Shaping a nanobody against thioredoxin

A tryptophan sits just ahead of the paired active-site cysteines of thioredoxin, the target of this nanobody.

Target sequence: MVKHINQDEFEKEVLNEEGVVVVDFFATWCGPCKMLAPVLDEVQDEMKNVKIVKIDIDENSDKAYEYGVKNIPTIKIFKNGEEITTNVGFVPKNLLKEMIEKTL

Starting nanobody: EVQLVESGGGLVQPGGSLTLSCAASGFTLGIPRMAWYRQAPGKKRELVAGILRDGSTTYMDSVKGRFTISRDNAKNSVYLQMNSLRAEDTAVYYCAAASLDGNYYKAYWGQGTLVTVSS

Co-folded model of the target and the binder:
């Protein structure tokens, strides 16, 4: 299971992490977010060289606002603490893997 | 054309009460979540309270026990009962709703209603 983080953990788990971190901004009531969840689990299992985390925007609204998250799901990819890619909406496994591979 | 129209703001003394209302129109699907946000001058916008279609609620810590969010699904309306108001509650309050747009939910905002808490 991909780890759920809160806004207090964001610095440690995302910004201070060396390498690539994929962050899924989601909400529990969001159908496309629910479809994305198993895709994230599969990608995490298949790609050991990246870290994937999820953050609930209703419980962590300050962090969602800080990164301009207006639509869900939103995937943001960080590398060495720097935001480099944003994708809005559900994305199938093959495309998500391609997005991550481009950041490596 | 999606519209969210807030009303009920105004000037109130500390300890007083106000009820904010928001009517949503132009949504073609059910609205899974409605919420109130606020923004004070020079500060970031923050989520005050949210409510799902099934009635489940969330509140920011500083308003718990003082504010109550409710909704009327038949009217696509959301309300915020604000009691025991404090100076720090002064802000423009925004109604928000989400609508499905293809493979994501898109947020919509009202124009805001000003609440001033001052003696």
């Amino acid at each position: 299971m991909v780890k759920h983080i809160n806004q207090d953990e964001f610095e440690k788990e995302v910004l201070n992490e060396e390498g690539v971190v994929v962050v899924d901004f989601f909400a529990t009531w969001c159908g496309p977010c629910k479809m994305l969840a198993p895709v994230l689990d599969e990608v995490q299992d298949e790609m050991k060289n990246v870290k994937i985390v999820k953050i609930d925007i209703d419980e962590n609204s300050d962090k969602a606002y800080e990164y301009g998250v207006k639509n869900i799901p939103t995937i943001k990819i960080f590398k060495n603490g720097e935001e480099i890619t944003t994708n809005v909406g559900f994305v199938p496994k093959n495309l998500l893997k391609e997005m991550i591979e481009k950041t490596l | 054309e999606v519209q969210l129209v807030e009303s009920g703001g105004g000037l109130v003394q500390p300890g007083g009460s106000l009820t904010l209302s928001c009517a949503a129109s132009g949504f073609t699907l059910g609205i899974p979540r409605m919420a109130w946000y606020r923004q004070a001058p020079g500060k970031k916008r923050e989520l005050v309270a949210g409510i799902l279609r099934d009635g489940s609620t969330t509140y920011m810590d500083s308003v718990k026990g003082r504010f109550t969010i409710s909704r009327d699904n038949a009217k696509n309306s959301v309300y915020l009962q604000m009691n025991s108001l404090r100076a720090e509650d002064t802000a423009v309050y925004y109604c928000a709703a989400a609508s499905l747009d293809g493979n994501y939910y898109k947020a919509y905002w009202g124009q805001g209603t000003l609440v001033t808490v001052s003696s």

That tryptophan is target Trp29, and all three of the nanobody's binding loops, CDR1, CDR2 and CDR3, touch it. Structures and outcomes alike are inferred from computed models of the interface, not measured. Numbering runs sequentially along each chain, without an antibody scheme. Every swap is made in the nanobody, on the current lead, which at first is the starting sequence.

1. Q: In CDR3, Ala98 touches target Trp29 and Leu100 touches target Pro32. Is the binder weaker or stronger with glycine in place of Ala98 and proline in place of Leu100? A: Much weaker, by prediction. No reliable bound arrangement emerges. Both swaps alter backbone flexibility as well as nonpolar surface, so either could be responsible.

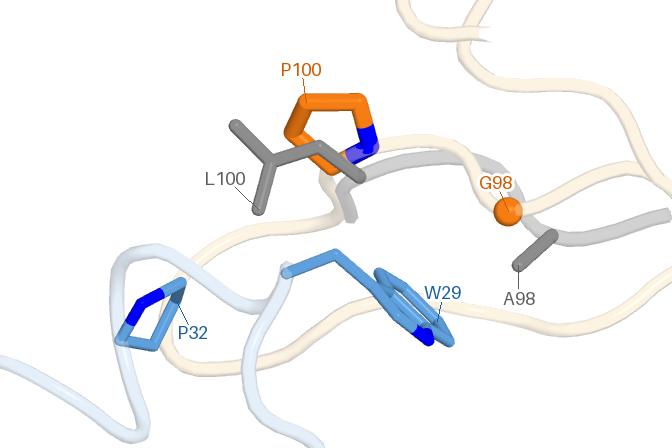
Glycine at 98 and proline at 100 appear near target Trp29 and Pro32, with old side chains gray, new ones orange and target residues blue. Throughout, dashed lines are the polar contacts of just the one model drawn; some don't hold up in repeat predictions, and the text doesn't count them.

2. Q: Arg33 in CDR1 lies against target Trp29 and forms a salt bridge with target Asp58. Tyr105 in CDR3 contacts target Trp29, Cys30, Pro32 and Ile72. Do methionine in place of Arg33 and asparagine in place of Tyr105 give the target a stronger partner? A: No, a far weaker one is predicted, and its placement is uncertain. Losing the charge, the aromatic ring or both may explain this.

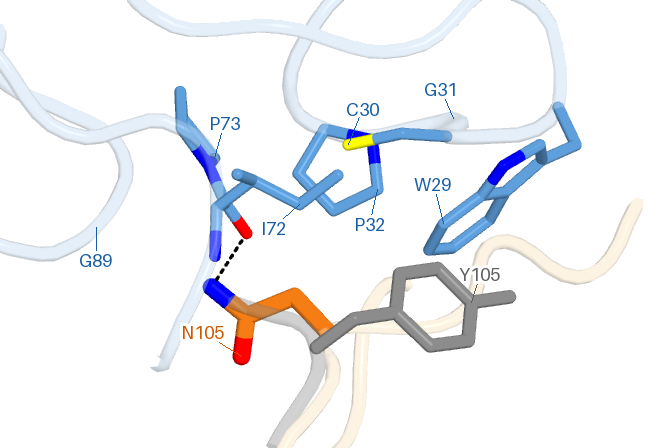
Asparagine at 105 is shown with target Trp29, Cys30, Pro32 and Ile72.

3. Q: The binder's Pro32, in CDR1, touches target Trp29, while Asn103 in CDR3 rests on target Gly89 and hydrogen-bonds to the backbone of target Phe90. Are tyrosine in place of Pro32 and threonine in place of Asn103 good or bad for binding? A: Bad, as computed. The model gives no dependable contacts to show which swap matters.

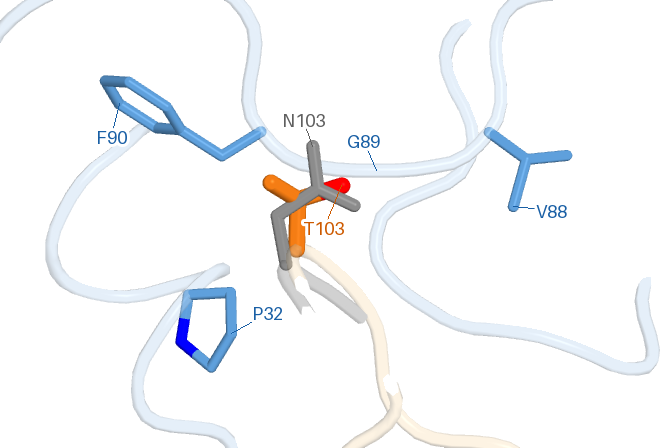
Threonine at 103 is shown with target Val88, Gly89 and Phe90.

4. Q: Could tyrosine in place of binder Pro32 alone, next to target Trp29, weaken the interaction? A: Yes, it is predicted to weaken it. Tyrosine is thus unfavorable in this sequence even without the threonine, though the modelled complex is too uncertain to say why.

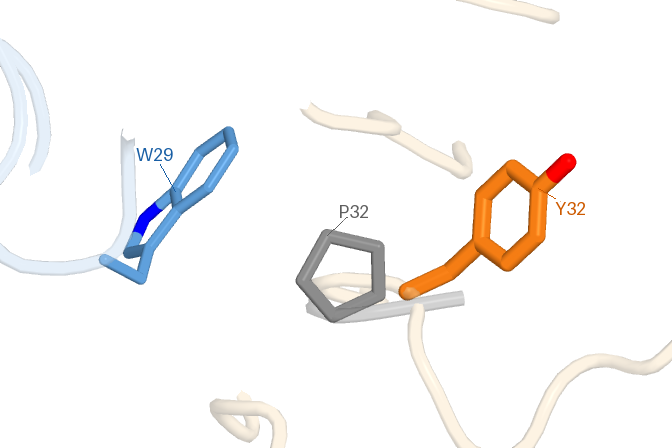
Tyrosine at 32 is overlaid on the earlier pose beside target Trp29.

5. Q: Is the binder weaker or stronger with glycine in place of Arg33, the partner of target Trp29 and Asp58? A: Much weaker in the prediction, with no settled position on the target. Glycine offers neither a chain to lay against the tryptophan nor a charge to pair with the aspartate, which probably accounts for the loss.

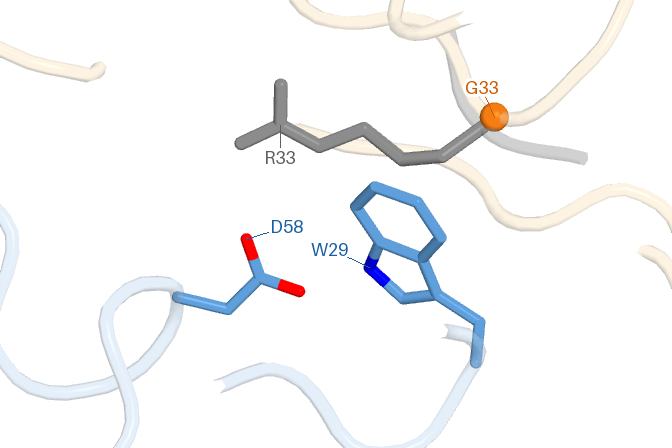
Glycine at 33 is overlaid on the earlier pose with target Trp29 and Asp58.

6. Q: Asn103 meets target Gly89 and Phe90, and Tyr105 meets target Trp29, Cys30, Pro32 and Ile72. Do methionine in place of Asn103 and phenylalanine in place of Tyr105 make a stronger partner? A: No, a roughly equivalent one is predicted, so the current lead stays. Phe105 keeps the same neighbors and the backbone hydrogen bond with target Ile72, suggesting that the hydroxyl is dispensable. Met103 loses the side-chain hydrogen bond but keeps the backbone pairing with target Phe90, and its packing against target Met35 and Phe90 may compensate.

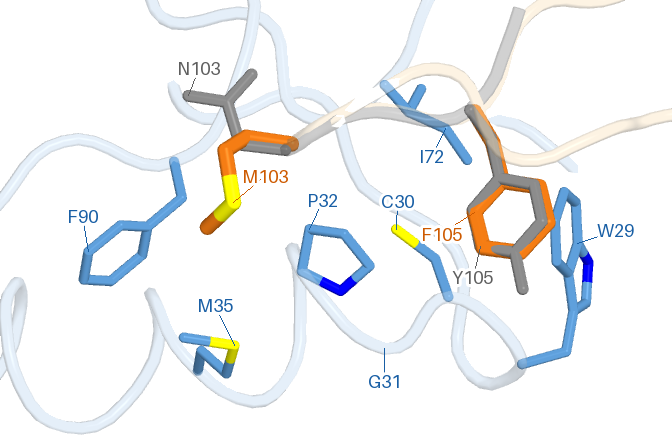
Methionine at 103 and phenylalanine at 105 are shown with target Trp29, Met35, Ile72 and Phe90.

7. Q: Binder Pro32 and Arg33 both touch target Trp29, and the arginine pairs with target Asp58. Are alanine in place of Pro32 and isoleucine in place of Arg33 good or bad for binding? A: Very bad, by prediction, and no trustworthy complex results. Isoleucine cannot form the salt bridge, a plausible cause, although alanine may contribute.

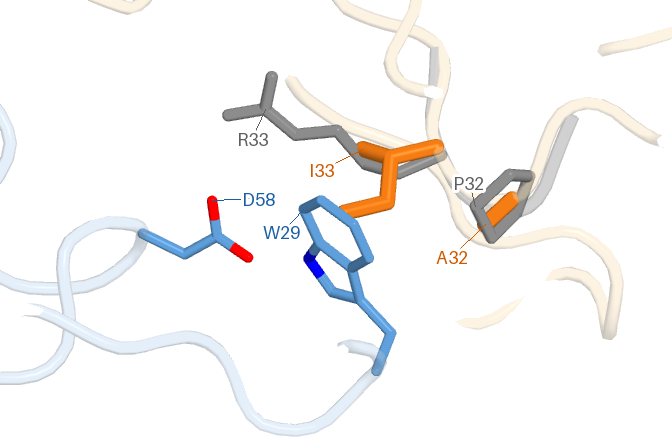
Alanine at 32 and isoleucine at 33 are overlaid on the earlier pose with target Trp29 and Asp58.

8. Q: Could glutamine in place of Asn103, which hydrogen-bonds to the backbone of target Phe90, weaken the interaction? A: Yes, weaker binding is expected, and the contacts become uncertain. The extra carbon may push the amide out of hydrogen-bonding position. Length alone seems an unlikely cause, since methionine is accommodated in design 6.

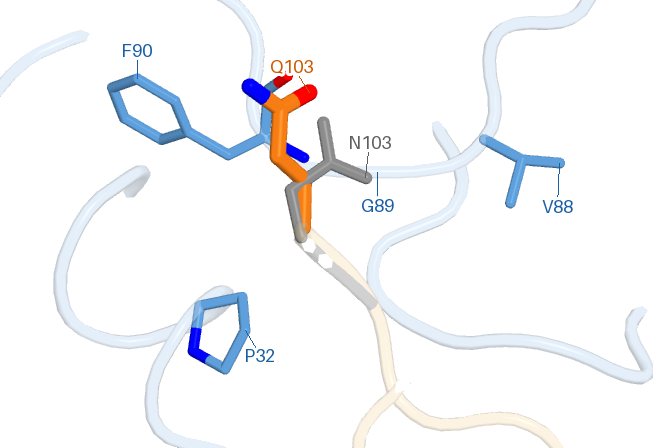
Glutamine at 103 is shown with target Val88, Gly89 and Phe90.

9. Q: Is the binder weaker or stronger with tryptophan in place of Arg33, which spans target Trp29 and Asp58? A: Far weaker, as modelled, with no clear docking arrangement. Two tryptophans can stack in principle, but a bulky neutral ring apparently cannot stand in for a flexible, charged side chain here.

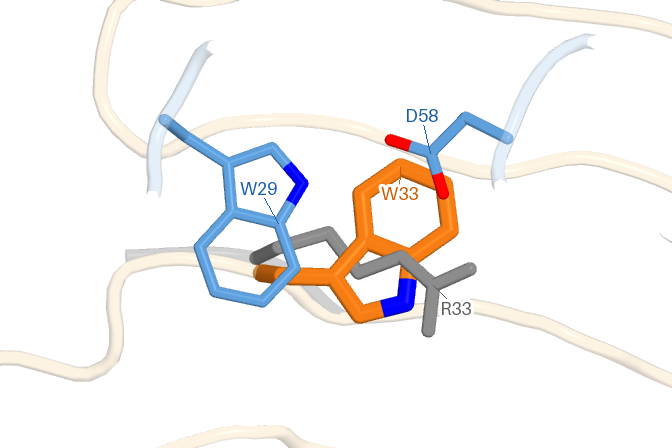
Tryptophan at 33 is overlaid on the earlier pose with target Trp29 and Asp58.

10. Q: Does tyrosine in place of Arg33, at the same contact with target Trp29 and Asp58, make a stronger partner? A: No, the predicted partner is much weaker and cannot be placed reliably. A hydroxyl can hydrogen-bond to aspartate, but that is probably a poor substitute for pairing opposite charges.

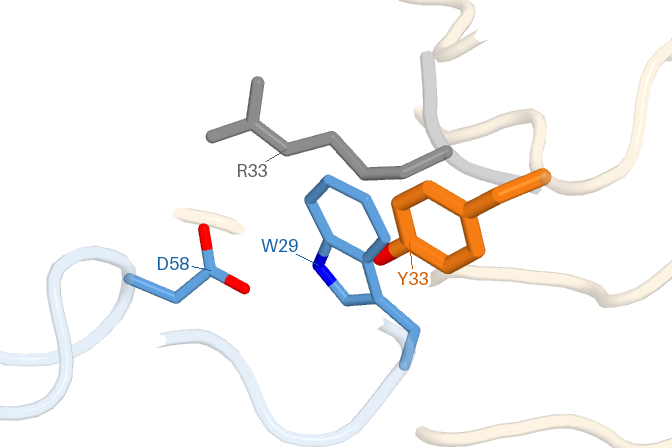
Tyrosine at 33 is shown with target Trp29 and Asp58.

11. Q: Is leucine in place of Arg33, again facing target Trp29 and Asp58, good or bad for binding? A: Very bad, the prediction says, and it leaves the binding geometry unresolved. Leucine might suit the tryptophan, but it has nothing to offer the aspartate.

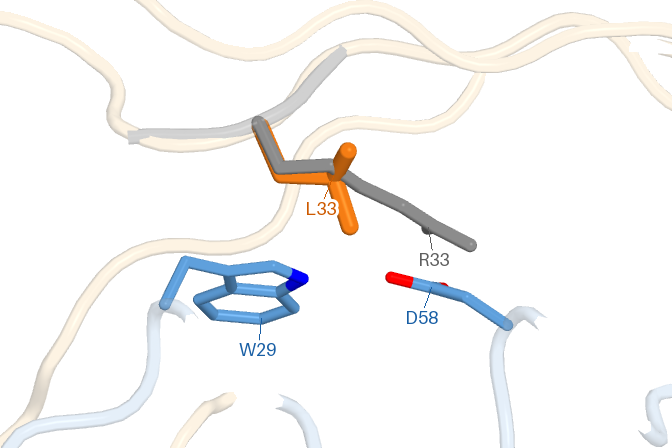
Leucine at 33 is overlaid on the earlier pose with target Trp29 and Asp58.

12. Q: Arg33 engages target Trp29 and Asp58, while Tyr104 in CDR3 covers target Asn71, Val88 and Gly89. Could lysine in place of Arg33 and valine in place of Tyr104 weaken the interaction? A: Yes, a large loss is predicted, with no convincing complex. Lysine keeps the charge but lacks arginine's flat guanidinium group, and valine covers less surface than tyrosine. Either could matter.

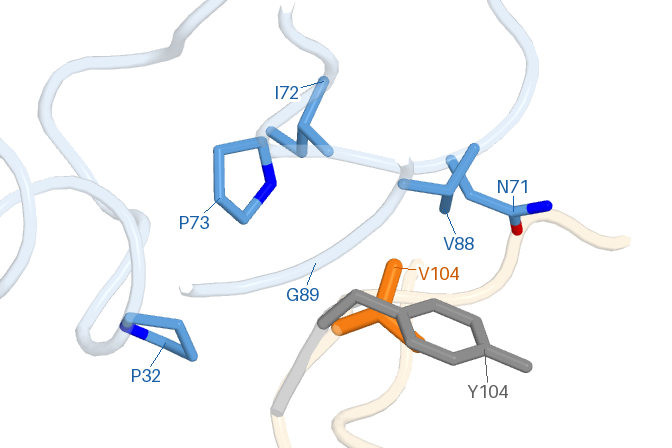
Valine at 104 is shown with target Asn71, Val88 and Gly89.

13. Q: Ala107 in CDR3 only grazes target Lys70 and Asn71. Is the binder weaker or stronger with leucine in place of Ala107? A: Much stronger, by prediction, and this design becomes the current lead. Leu107 nestles against target Ile57, Lys70 and Ile72, and its backbone hydrogen-bonds to that of Lys70. The larger nonpolar side chain likely fills space by the isoleucines that alanine cannot reach, steadying the backbone pairing.

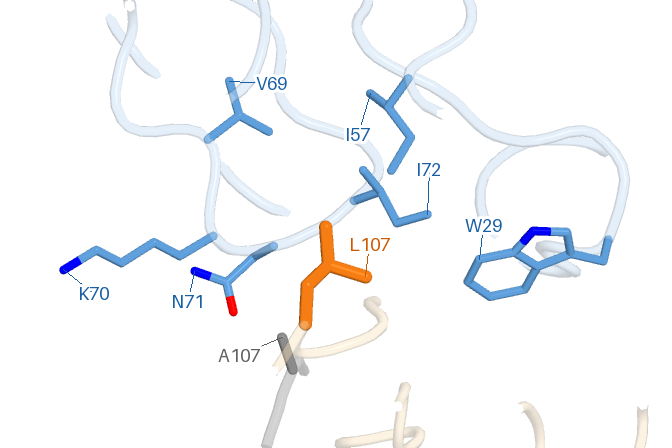
Leucine at 107 is shown with target Ile57, Lys70, Asn71 and Ile72.

14. Q: Tyr105 contacts target Trp29, Cys30, Pro32 and Ile72, while its CDR3 neighbor Lys106 just brushes target Lys70 and Asn71. Do valine in place of Tyr105 and tryptophan in place of Lys106 make a stronger partner than the current lead? A: No, a much weaker one is computed. Val105 retains target Trp29 and Ile72, including the backbone hydrogen bond, but loses Cys30 and Pro32. Trp106 rests on target Asn71. Uncovering the active-site loop may be costly, though neither swap is tested alone.

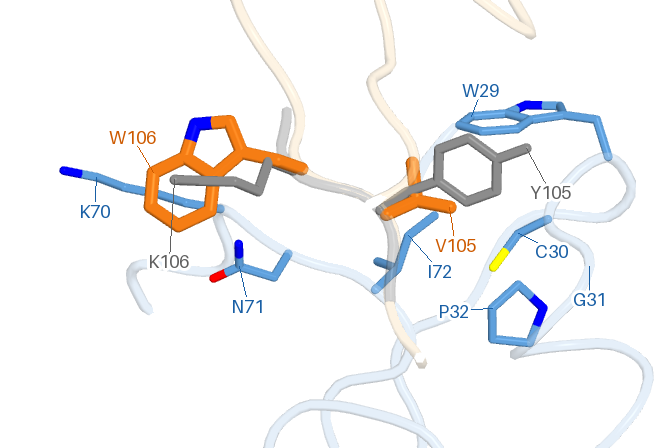
Valine at 105 and tryptophan at 106 are shown with target Trp29, Cys30, Pro32, Asn71 and Ile72.

15. Q: Arg33 meets target Trp29 and Asp58, and Leu107 meets target Ile57, Lys70 and Ile72. Are tyrosine in place of Arg33 and glutamine in place of Leu107 good or bad for binding? A: Very bad in the model, which yields no firm placement. Tyrosine is already harmful in design 10, and a polar amide beside the isoleucines may add to the cost.

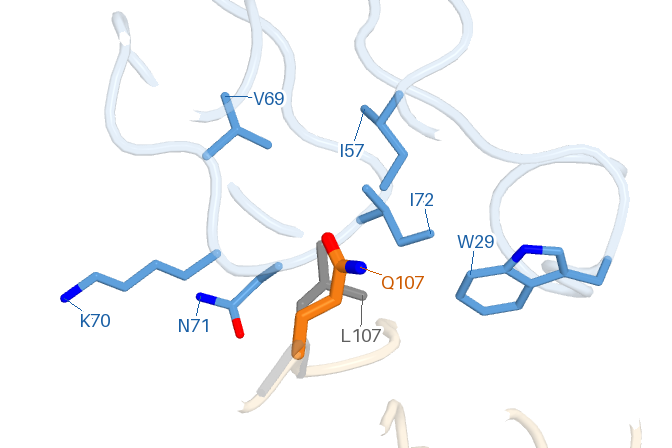
Glutamine at 107 is shown with target Ile57, Lys70 and Ile72.

16. Q: Ala98 touches target Trp29, as does Tyr105, which also reaches target Cys30, Pro32 and Ile72. Could phenylalanine in place of both Ala98 and Tyr105 weaken the interaction? A: Yes, it is predicted to weaken greatly. Phe105 preserves the tyrosine's contacts, and Phe98 reaches target Trp29, Ile57 and Ile72. Binder framework residue Arg45 trades a backbone hydrogen bond to target Asp62 for contact with target Tyr65. Since Phe105 is tolerated in design 6, suspicion falls on Phe98, which may crowd the space Leu107 uses.

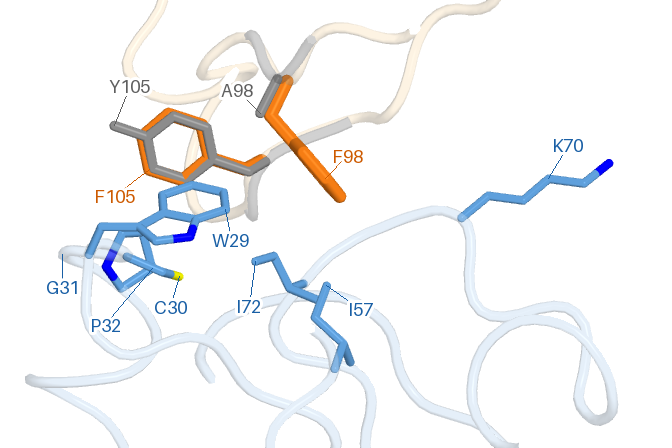
Phenylalanines at 98 and 105 are shown with target Trp29, Pro32, Ile57 and Ile72.

17. Q: With Leu107 present, is the binder weaker or stronger with serine in place of Arg33, which still contacts target Trp29 and Asp58? A: Much weaker, as predicted. Ser33 makes no consistent contact. Binder Asn103 gains packing on target Phe90, but the framework loses the salt bridge from Lys44 to target Asp8 and the backbone hydrogen bonds from Arg45 to target Ser61 and Asp62. This suggests that Arg33 helps orient the whole nanobody.

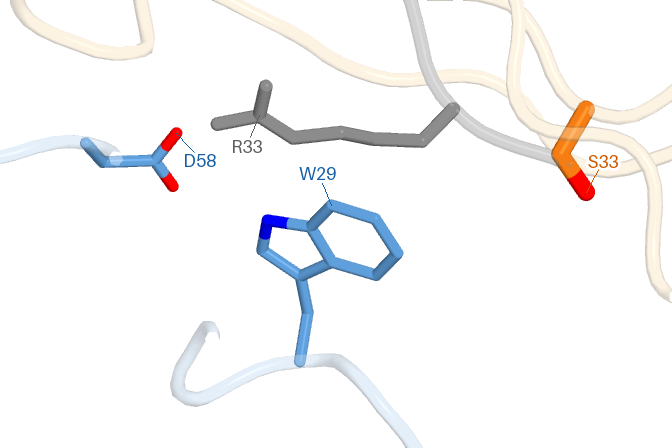
Serine at 33 is shown with target Trp29 and Asp58.

18. Q: Asn103 lies along target Gly89 and Phe90, and Leu107 against target Ile57, Lys70 and Ile72. Do tyrosine in place of Asn103 and lysine in place of Leu107 make a stronger partner? A: No, a far weaker one is expected, with no dependable bound structure. Lysine would bring charge to a nonpolar patch beside another lysine, and tyrosine may fit poorly, but their effects cannot be separated.

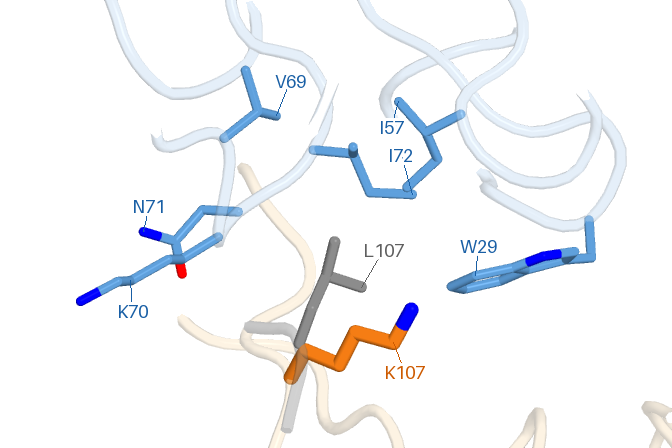
Lysine at 107 is shown with target Ile57, Lys70 and Ile72.

19. Q: In the current lead, binder Pro32 has no persistent target contact, while Tyr105 touches target Trp29, Cys30, Pro32 and Ile72. Are tyrosine in place of Pro32 and phenylalanine in place of Tyr105 good or bad for binding? A: Good, by prediction, and this design becomes the current lead. Tyr32 lies against target Trp29. Phe105 no longer packs against target Ile72 but keeps their backbone hydrogen bond and its other neighbors. Added aromatic contact may help, yet Tyr32 is unfavorable in design 4, so any benefit from it seems to depend on Leu107, Phe105 or both.

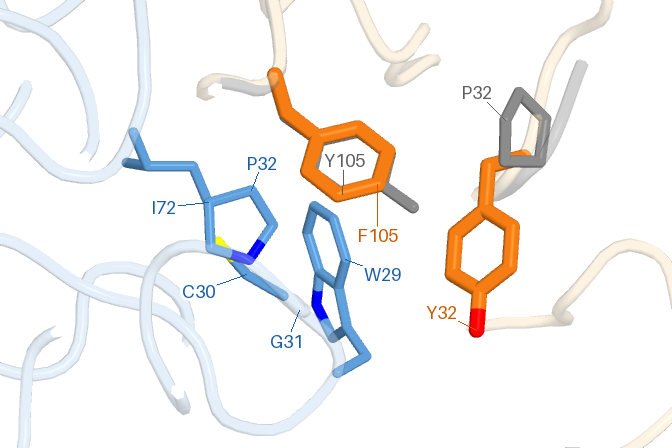
Tyrosine at 32 and phenylalanine at 105 are shown with target Trp29, Cys30, Pro32 and Ile72.

Design 19 is the best overall. It carries tyrosine in place of Pro32, phenylalanine in place of Tyr105 and leucine in place of Ala107, and is predicted to bind far more strongly than the start, with a confidently modelled interface.

Final nanobody: EVQLVESGGGLVQPGGSLTLSCAASGFTLGIYRMAWYRQAPGKKRELVAGILRDGSTTYMDSVKGRFTISRDNAKNSVYLQMNSLRAEDTAVYYCAAASLDGNYFKLYWGQGTLVTVSS

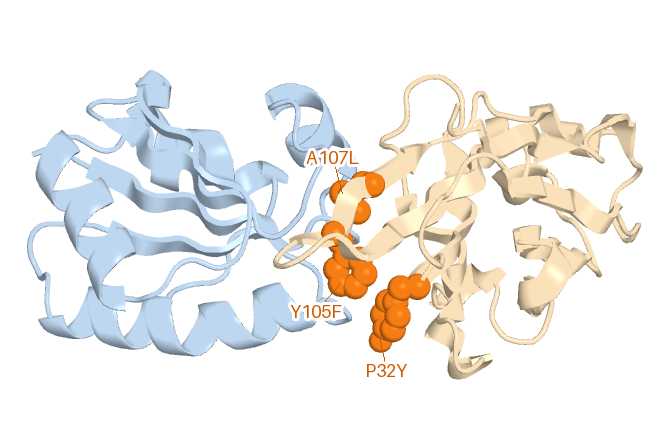
The whole final complex shows the target in pale blue, the binder in pale orange and the side chains that differ from the start as orange spheres.

The predictions favor a binder that surrounds target Trp29, here with Tyr32, Arg33, Leu52, Ala98 and Phe105. Arginine at 33 also pairs with target Asp58, and every design lacking it fares much worse. An aromatic ring at 105 covers the active-site loop, aided by Leu100 on target Pro32. Leucine at 107, against the nonpolar patch around target Ile72, is the only single swap to bring a large predicted gain.

The favored CDR3 also pairs backbone to backbone with the target: Asn103 with target Phe90, Phe105 with target Ile72, and Leu107 with target Lys70. Tyr104 packs between these stretches. From the framework, Tyr37 and Leu47 meet target Asp58, Lys44 pairs with target Asp8, and Arg45 hydrogen-bonds to target Ser61 and Asp62, although no swap tests these positions.

The predictions argue against replacing Arg33 or putting glutamine at 103. Less certainly, because the evidence comes from paired swaps, they disfavor glycine or a bulky ring at 98, proline at 100, small side chains at 104 or 105, tryptophan at 106, and polar or charged residues at 107. They favor tyrosine at 32 only in the company of Phe105 and Leu107.